A binder for this anti-sigma factor antagonist, from the Bacteroidota/Chlorobiota group, faced a mixed chemical problem. The site was a helical surface where leucines and a valine lay among serines, threonines and positively charged side chains, so covering its oily parts also meant accommodating their polar neighbours. All structures and binding outcomes described here were computed predictions, untested by experiment.

Target sequence: MNYTINKIDGIAIFTLNENRLDANISGLVKGEFTALVKENSVRKMVIDLSSVESCDSSGLSTLLVANRLMGSVSGSLRIVCPSKKILTLIKITQLDKVLKLSNSYEEAMSELKLLH

Starting binder sequence: LLEALYRFLEALQNGNPEEAYRSRTRLVREMRARGIPERLISETLRRMRRFAESYRRRGRRPSREEILLEADDVYADLAMELA

A model of the two together, with the target as the first chain:
Amino acid sequence: MNYTINKIDGIAIFTLNENRLDANISGLVKGEFTALVKENSVRKMVIDLSSVESCDSSGLSTLLVANRLMGSVSGSLRIVCPSKKILTLIKITQLDKVLKLSNSYEEAMSELKLLH
Amino acid sequence: LLEALYRFLEALQNGNPEEAYRSRTRLVREMRARGIPERLISETLRRMRRFAESYRRRGRRPSREEILLEADDVYADLAMELA
Repeated sequence: MNYTINKIDGIAIFTLNENRLDANISGLVKGEFTALVKENSVRKMVIDLSSVESCDSSGLSTLLVANRLMGSVSGSLRIVCPSKKILTLIKITQLDKVLKLSNSYEEAMSELKLLH
Repeated sequence: LLEALYRFLEALQNGNPEEAYRSRTRLVREMRARGIPERLISETLRRMRRFAESYRRRGRRPSREEILLEADDVYADLAMELA
């Protein structure tokens, strides 16, 4: 699984460099989110999905897990999803009412920096 | 809805018929309010009972995290079915 994790101004940035967010990688992705929140005490996180072109229900579940983990520690999560296909999927499934989406990496970072 | 899924899965582990009935009733009400067809409601309830039965057959209870993960998966599957 190709991904990066960076930390800038107390914000953890998980960037998925895979074309698909699906059942093949969902377990590993959930594990990384769990470690960030529980082991590394992350309280501000960006999940950057800008390279992702397709997603199945297992992939959507990973985003729900991240949202639940961050909520459990009163943290803040933003999801960057500039792919029109994935954005449409999140809106059609009404997960945009549960997840906070940002139009760009810069917008997500700006919004999280304002939360102190 | 997601909270109702969590509560019903938890209730199924506790063995209290009144708790299970109340949590199921609330879950079904919320699913109907979301426009989920009765066929999917029935299928979802069977899935959640099979989850509980699977652990009972193995002689152990699922952890709180295992329950939350199942609820997240159920929610995601329902969302995809309705899309």

The 83-residue minibinder met the target through its fourth helix. Each round applied edits to the incumbent, the best design up to that point.

## Round 1: Y6L+A79E

Binder Y6, on the first helix, only grazed target R68, while A79, on the fourth, rested against target T93. The predicted consequence of Y6L+A79E was far weaker binding, and the starting design was kept. No reliable bound arrangement emerged. A charge near target L95 may have been costly to bury, but the edits were not tested separately.

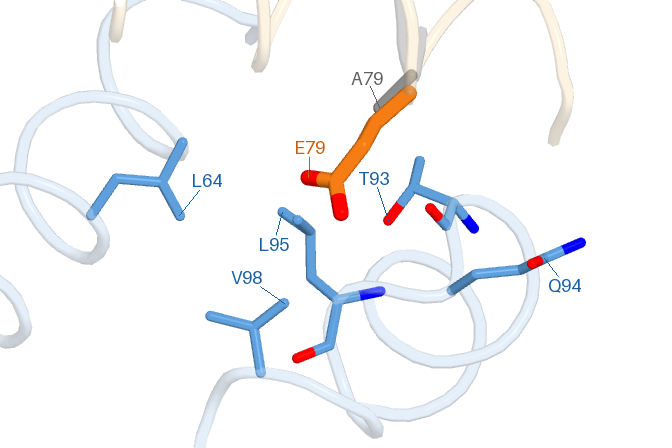
A79E is overlaid on the earlier pose near target L64, T93 and L95, with the old side chain gray, the new one orange and target residues blue. Each close-up shows one of several predicted models, with close polar atoms joined by dashes; some don't hold up in repeat predictions, and the text doesn't count them.

## Round 2: L68I+L69I+A83L

Binder L68 lay against target R68, its neighbour L69 brushed target K30, V65 and R68, and the terminal A83 met target I92. With L68I+L69I+A83L, the binder was expected to bind far less avidly, and the edits were dropped. The complex could not be modelled with confidence. Isoleucine branches close to the backbone, which may have suited the helix poorly, although crowding at the terminus was also possible.

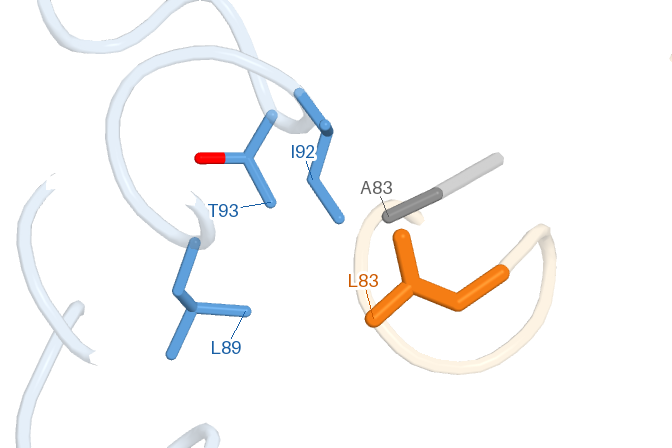
A83L is shown beside target L89, I92 and T93.

## Round 3: D72E

Binder D72, midway along the fourth helix, touched target L64 and V65 and formed a salt bridge with target R68. The D72E variant was predicted to gain affinity and became the incumbent. Glutamate preserved those contacts and also packed against R68. Its extra methylene probably let the side chain lie along the arginine while keeping the opposite charges paired.

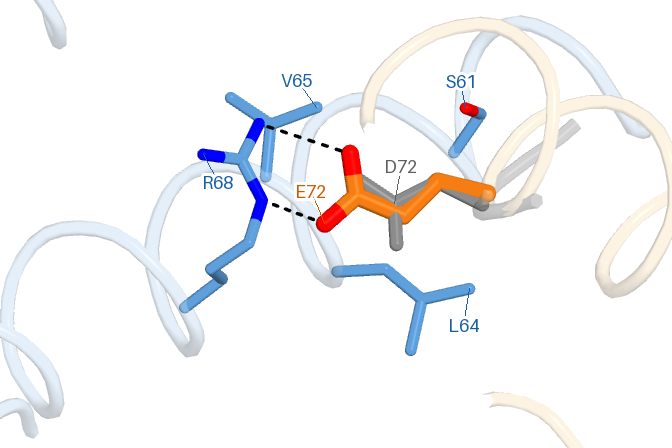
D72E is shown among target S61, L64, V65 and R68.

## Round 4: E65D+L69V+E72P

Binder E65 and E72 both paired with target R68, while binder L69 and E72 lay against target V65. The computed affinity of E65D+L69V+E72P decreased sharply, leaving the incumbent in place. No dependable pose was found. Proline was the likeliest cause, since it removed a charge and lacks the backbone amide hydrogen that a helix uses, but the other edits may have contributed.

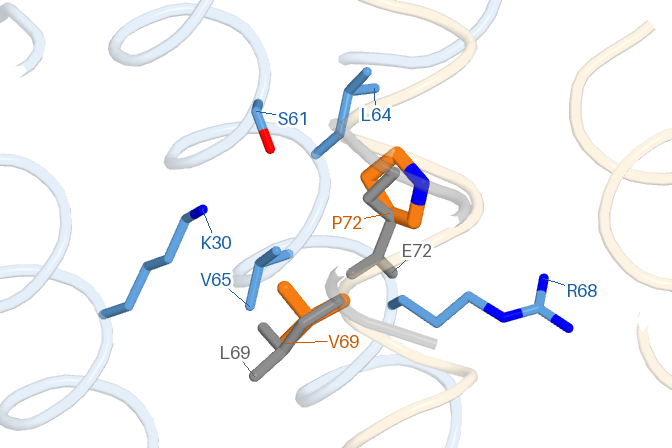
E72P+L69V is shown with target K30, L64, V65 and R68.

## Round 5: E65R+E72R+A76H

Binder E65 and E72 supplied negative charge to target R68, and A76 nestled among target S57, L60 and S61. With E65R+E72R+A76H in place, the modelled binder fell far short of the incumbent and was discarded. Its placement on the target was uncertain. The arginines plausibly repelled R68, and histidine may have been too large for the space around alanine.

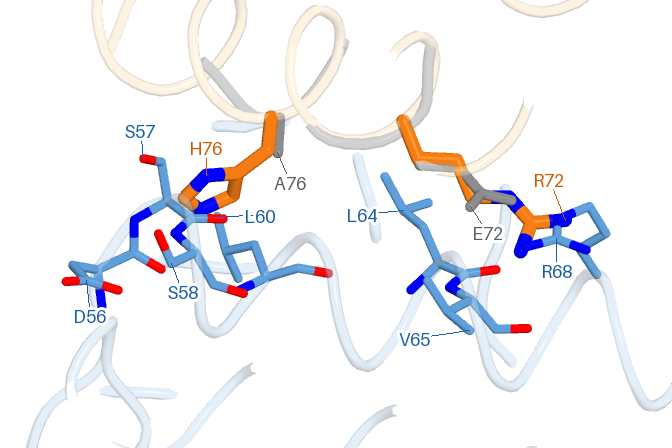
A76H+E72R is overlaid on the earlier pose near target S57, L60, L64 and R68.

## Round 6: E65Q+A79T+M80Y

Binder E65 bridged to target R68, A79 touched target T93, and M80 lay against target D56, S57, L60 and L89. The E65Q+A79T+M80Y variant showed weaker predicted binding and was not retained.

Q65 lost the salt bridge and only skimmed target K38. T79 still met T93, but Y80 no longer reached L60. New contacts from binder R34 to target Q94, and from binder Y75 to the T93 backbone, apparently did not compensate.

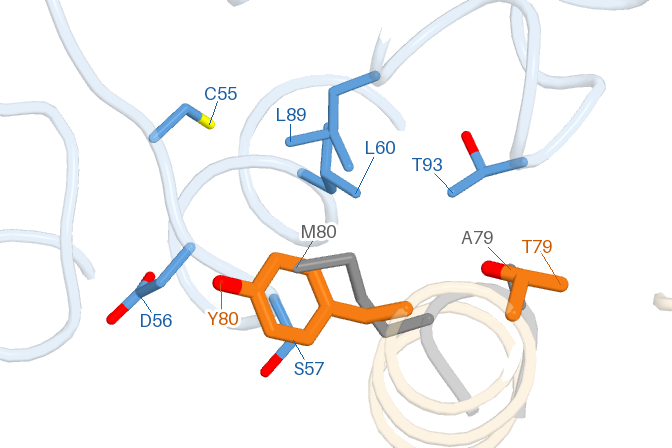
M80Y+A79T is shown with target D56, S57, L60, L89 and T93.

## Round 7: L68Y+L69F+A76T

Binder L68 leaned on target R68, binder L69 on target V65, and A76 on target S57, L60 and S61. For L68Y+L69F+A76T, the prediction was improved binding, and all three edits joined D72E in the incumbent.

Y68 stayed against R68, and F69 reached target K30 as well as V65. T76 kept the alanine's contacts while adding packing against target L64 and a hydrogen bond to the S57 backbone. Binder M80 meanwhile traded target D56 for T93. Threonine's methyl and hydroxyl seemed suited to this partly polar spot, but the aromatic rings could equally have supplied the gain.

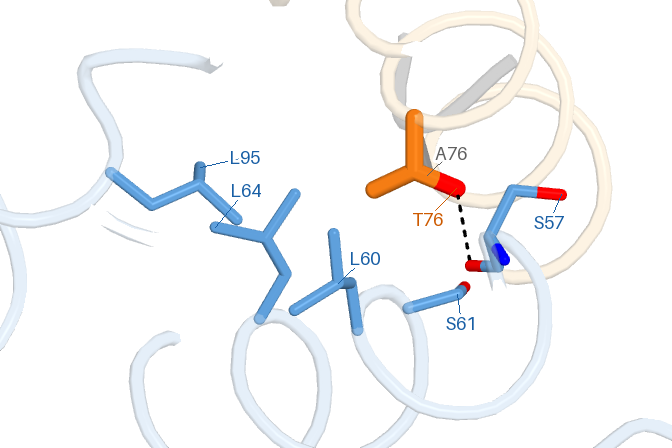
A76T is shown among target S57, L60, S61 and L64.

## Round 8: E72D+A83R

Binder E72 touched target L64 and V65 and paired with target R68, while A83 met target I92. With E72D+A83R, the binder was predicted to hold the target far less avidly, so the incumbent stood. No trustworthy complex was obtained. Shortening residue 72 reversed an earlier gain, and a long, charged arginine beside the nonpolar I92 may have added a penalty.

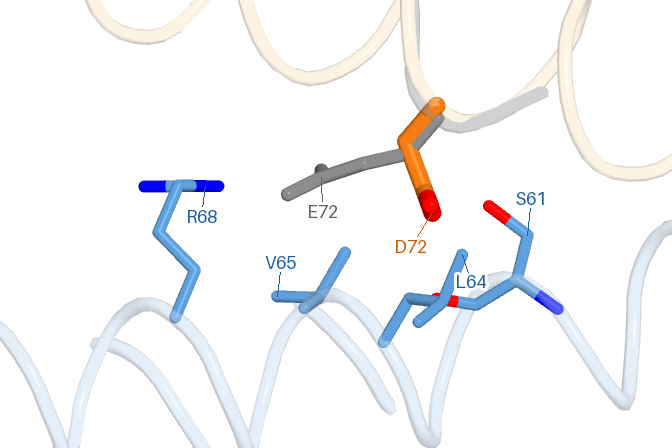
E72D is overlaid on the earlier pose beside target L64, V65 and R68.

## Round 9: E65Q+E72D

Binder E65 and E72 shared target R68 as their salt-bridge partner. The E65Q+E72D variant was computed to lose much affinity and was set aside.

D72 kept its salt bridge but no longer packed against the arginine, and Q65 merely brushed target T34. Binder Y75 and T76 lost contact with target L64, although binder L2 gained it and Y75 formed a hydrogen bond to the target T93 backbone. A looser hold on R68 may have let the helix shift.

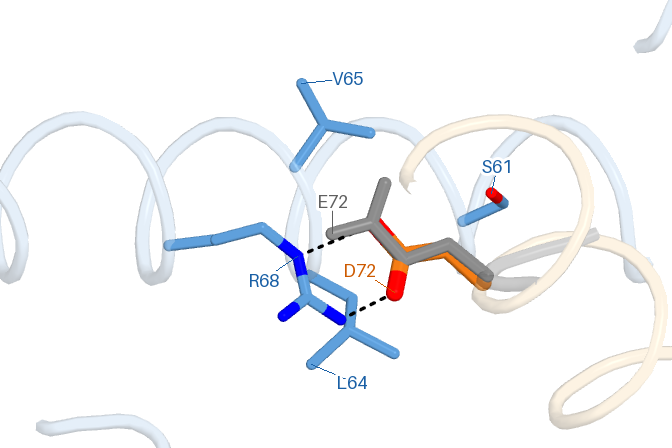
E72D is shown with target S61, L64, V65 and R68.

## Round 10: V74I+A79L

Binder V74, although on the fourth helix, made no lasting contact with the target, whereas A79 touched target T93. The predicted affinity of V74I+A79L increased, and both edits were carried forward.

L79 reached target L95 as well as T93, while binder M80 gave up its T93 contact. I74 still had no steady partner on the target. Better coverage of nonpolar surface by leucine was the simplest explanation, though an indirect effect of I74 could not be excluded.

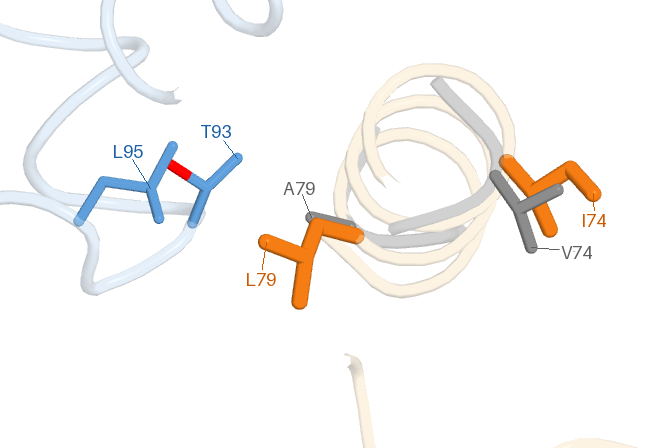
A79L+V74I is shown with target T93 and L95.

## Round 11: E65Q+F69T+E72F

Binder E65 now paired with target K38 as well as R68. F69 covered target K30 and V65, and E72 lay against V65 and bridged to R68. With E65Q+F69T+E72F in place, the binder was predicted to underperform the incumbent by a wide margin and was rejected. It had no well-defined bound position. Neutralizing both acids probably hurt, as may the loss of the ring at position 69.

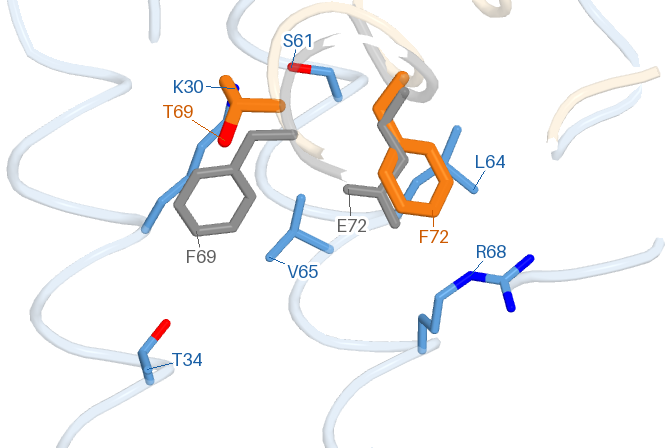
E72F+F69T is shown near target K30, T34, V65 and R68.

## Round 12: E72L

Binder E72 packed against target V65 and R68 and offered the arginine an opposite charge. The E72L variant was expected to bind far more weakly than the incumbent, which was retained.

Leucine touched target L64 and V65 but could form no salt bridge, and binder E65 also lost its pairing with R68. This single edit suggested that nonpolar packing could not replace the carboxylate, which may also have held the arginine within reach of E65.

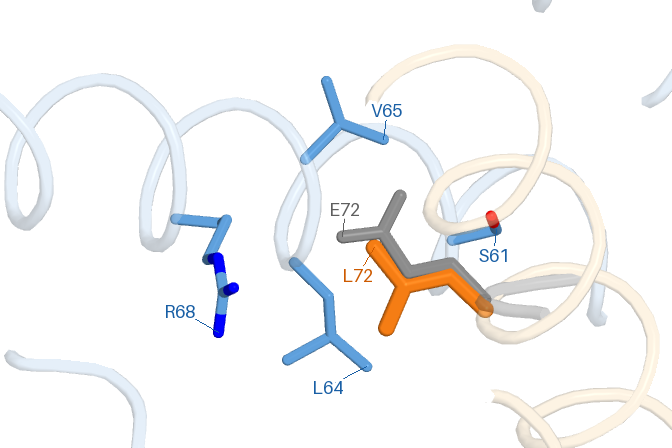
E72L is shown among target S61, L64, V65 and R68.

## Round 13: F69R

The ring of binder F69 spanned target K30 and V65. The computed effect of F69R was poorer binding, so phenylalanine stayed.

Arginine still touched K30 and donated a hydrogen bond to target T34, but it lost V65 and brought positive charge close to target R68. Repulsion and lost packing probably outweighed the new bond.

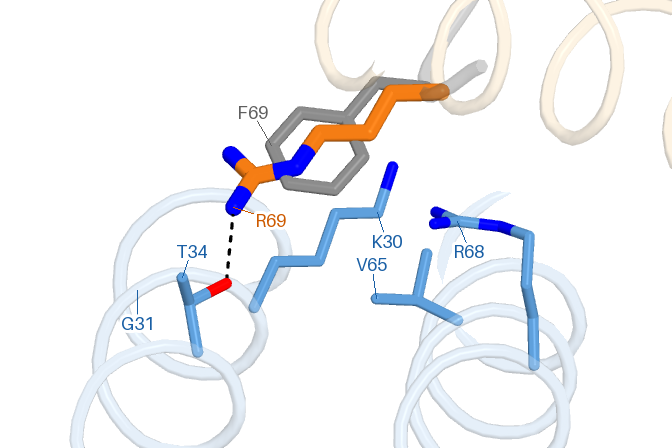
F69R is shown with target K30, T34, V65 and R68.

## Round 14: D73S+L79F

Binder D73 formed a salt bridge with target K30 and a hydrogen bond with target S61, while L79 covered target T93 and L95. With D73S+L79F, the modelled binder bound far less avidly, and neither edit was kept.

S73 scarcely reached the aspartate's partners, and F79, despite its size, retained T93 but lost L95. Binder L2, Y75 and M80 gained contacts without rescuing the design. The lost polar interactions, a poorer fit of the ring, or both could have been responsible.

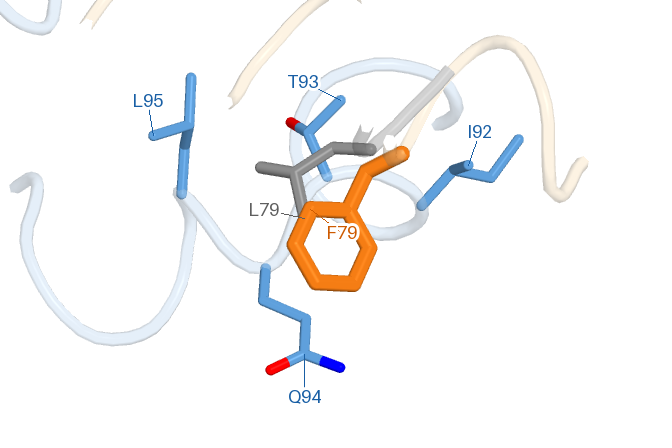
L79F is shown beside target I92, T93, Q94 and L95.

## Round 15: E65Y+Y75F

Binder E65 bridged to target K38 and R68, and Y75 rested on target L64. The E65Y+Y75F variant was predicted to suffer a large loss of affinity and was not adopted.

Y65 packed against target K38 and L69 in place of the salt bridges, and binder E72 no longer packed against R68. Because F75 still met L64, the missing charge was the more evident explanation, although the hydroxyl of Y75 was never tested alone.

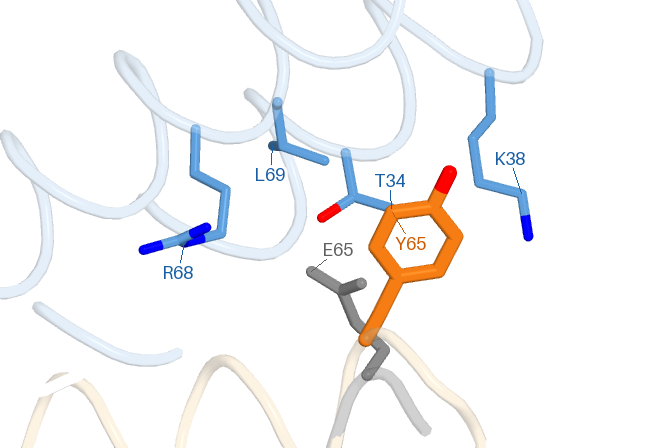
E65Y is shown with target T34, K38, R68 and L69.

## Round 16: E72D+D73L

Binder E72 engaged target V65 and R68, while D73 made polar contacts with target K30 and S61. The computed affinity of E72D+D73L decreased steeply, and the incumbent remained. No convincing pose was available to inspect. Shortening one acid and removing the next presumably weakened charge pairing at the middle of the helix.

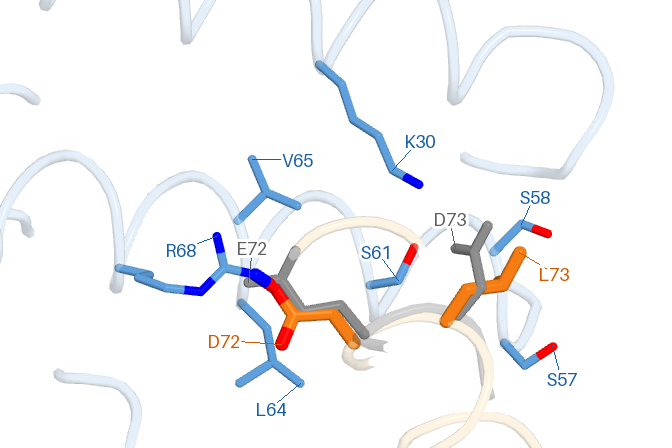
E72D+D73L is shown among target K30, S61, V65 and R68.

## The resulting design

The best design overall came from round 10 and carried L68Y+L69F+D72E+V74I+A76T+A79L. Its predicted binding was far better than that of the start, and its interface was modelled with confidence.

Final binder sequence: LLEALYRFLEALQNGNPEEAYRSRTRLVREMRARGIPERLISETLRRMRRFAESYRRRGRRPSREEIYFEAEDIYTDLLMELA

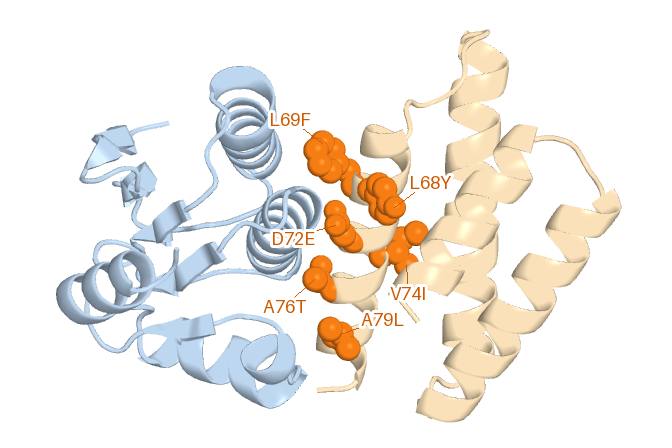
The whole final complex is shown with the target pale blue, the binder pale orange and the side chains that differ from the start as orange spheres.

The predictions favored a helix that offered acids to the target's basic residues: binder E65 to target K38 and R68, E72 to R68, and D73 to target K30, with a hydrogen bond to S61. The evidence was clearest at binder position 72, where single edits placed glutamate above both the shorter aspartate and the uncharged leucine. Support for E65 and D73 came from their contacts and from combined edits.

Around these charges, the predictions favored close packing. Phenylalanine at binder position 69 covered target K30 and V65 and was preferred to arginine. Less directly supported were Y68 against target R68, a compact, hydrogen-bonding T76 between target S57 and L64, and an aliphatic L79 against target T93 and L95. Unchanged binder residues completed the interface, with Y75 on target L64, D77 hydrogen-bonded to target S57, M80 on target S57, L60 and L89, and A83 on target I92. The models argued against shortening or neutralizing the acids that met the basic residues, bringing positive charge near target R68 and, more tentatively, placing proline in the binding helix or a charge beside the target's nonpolar patch.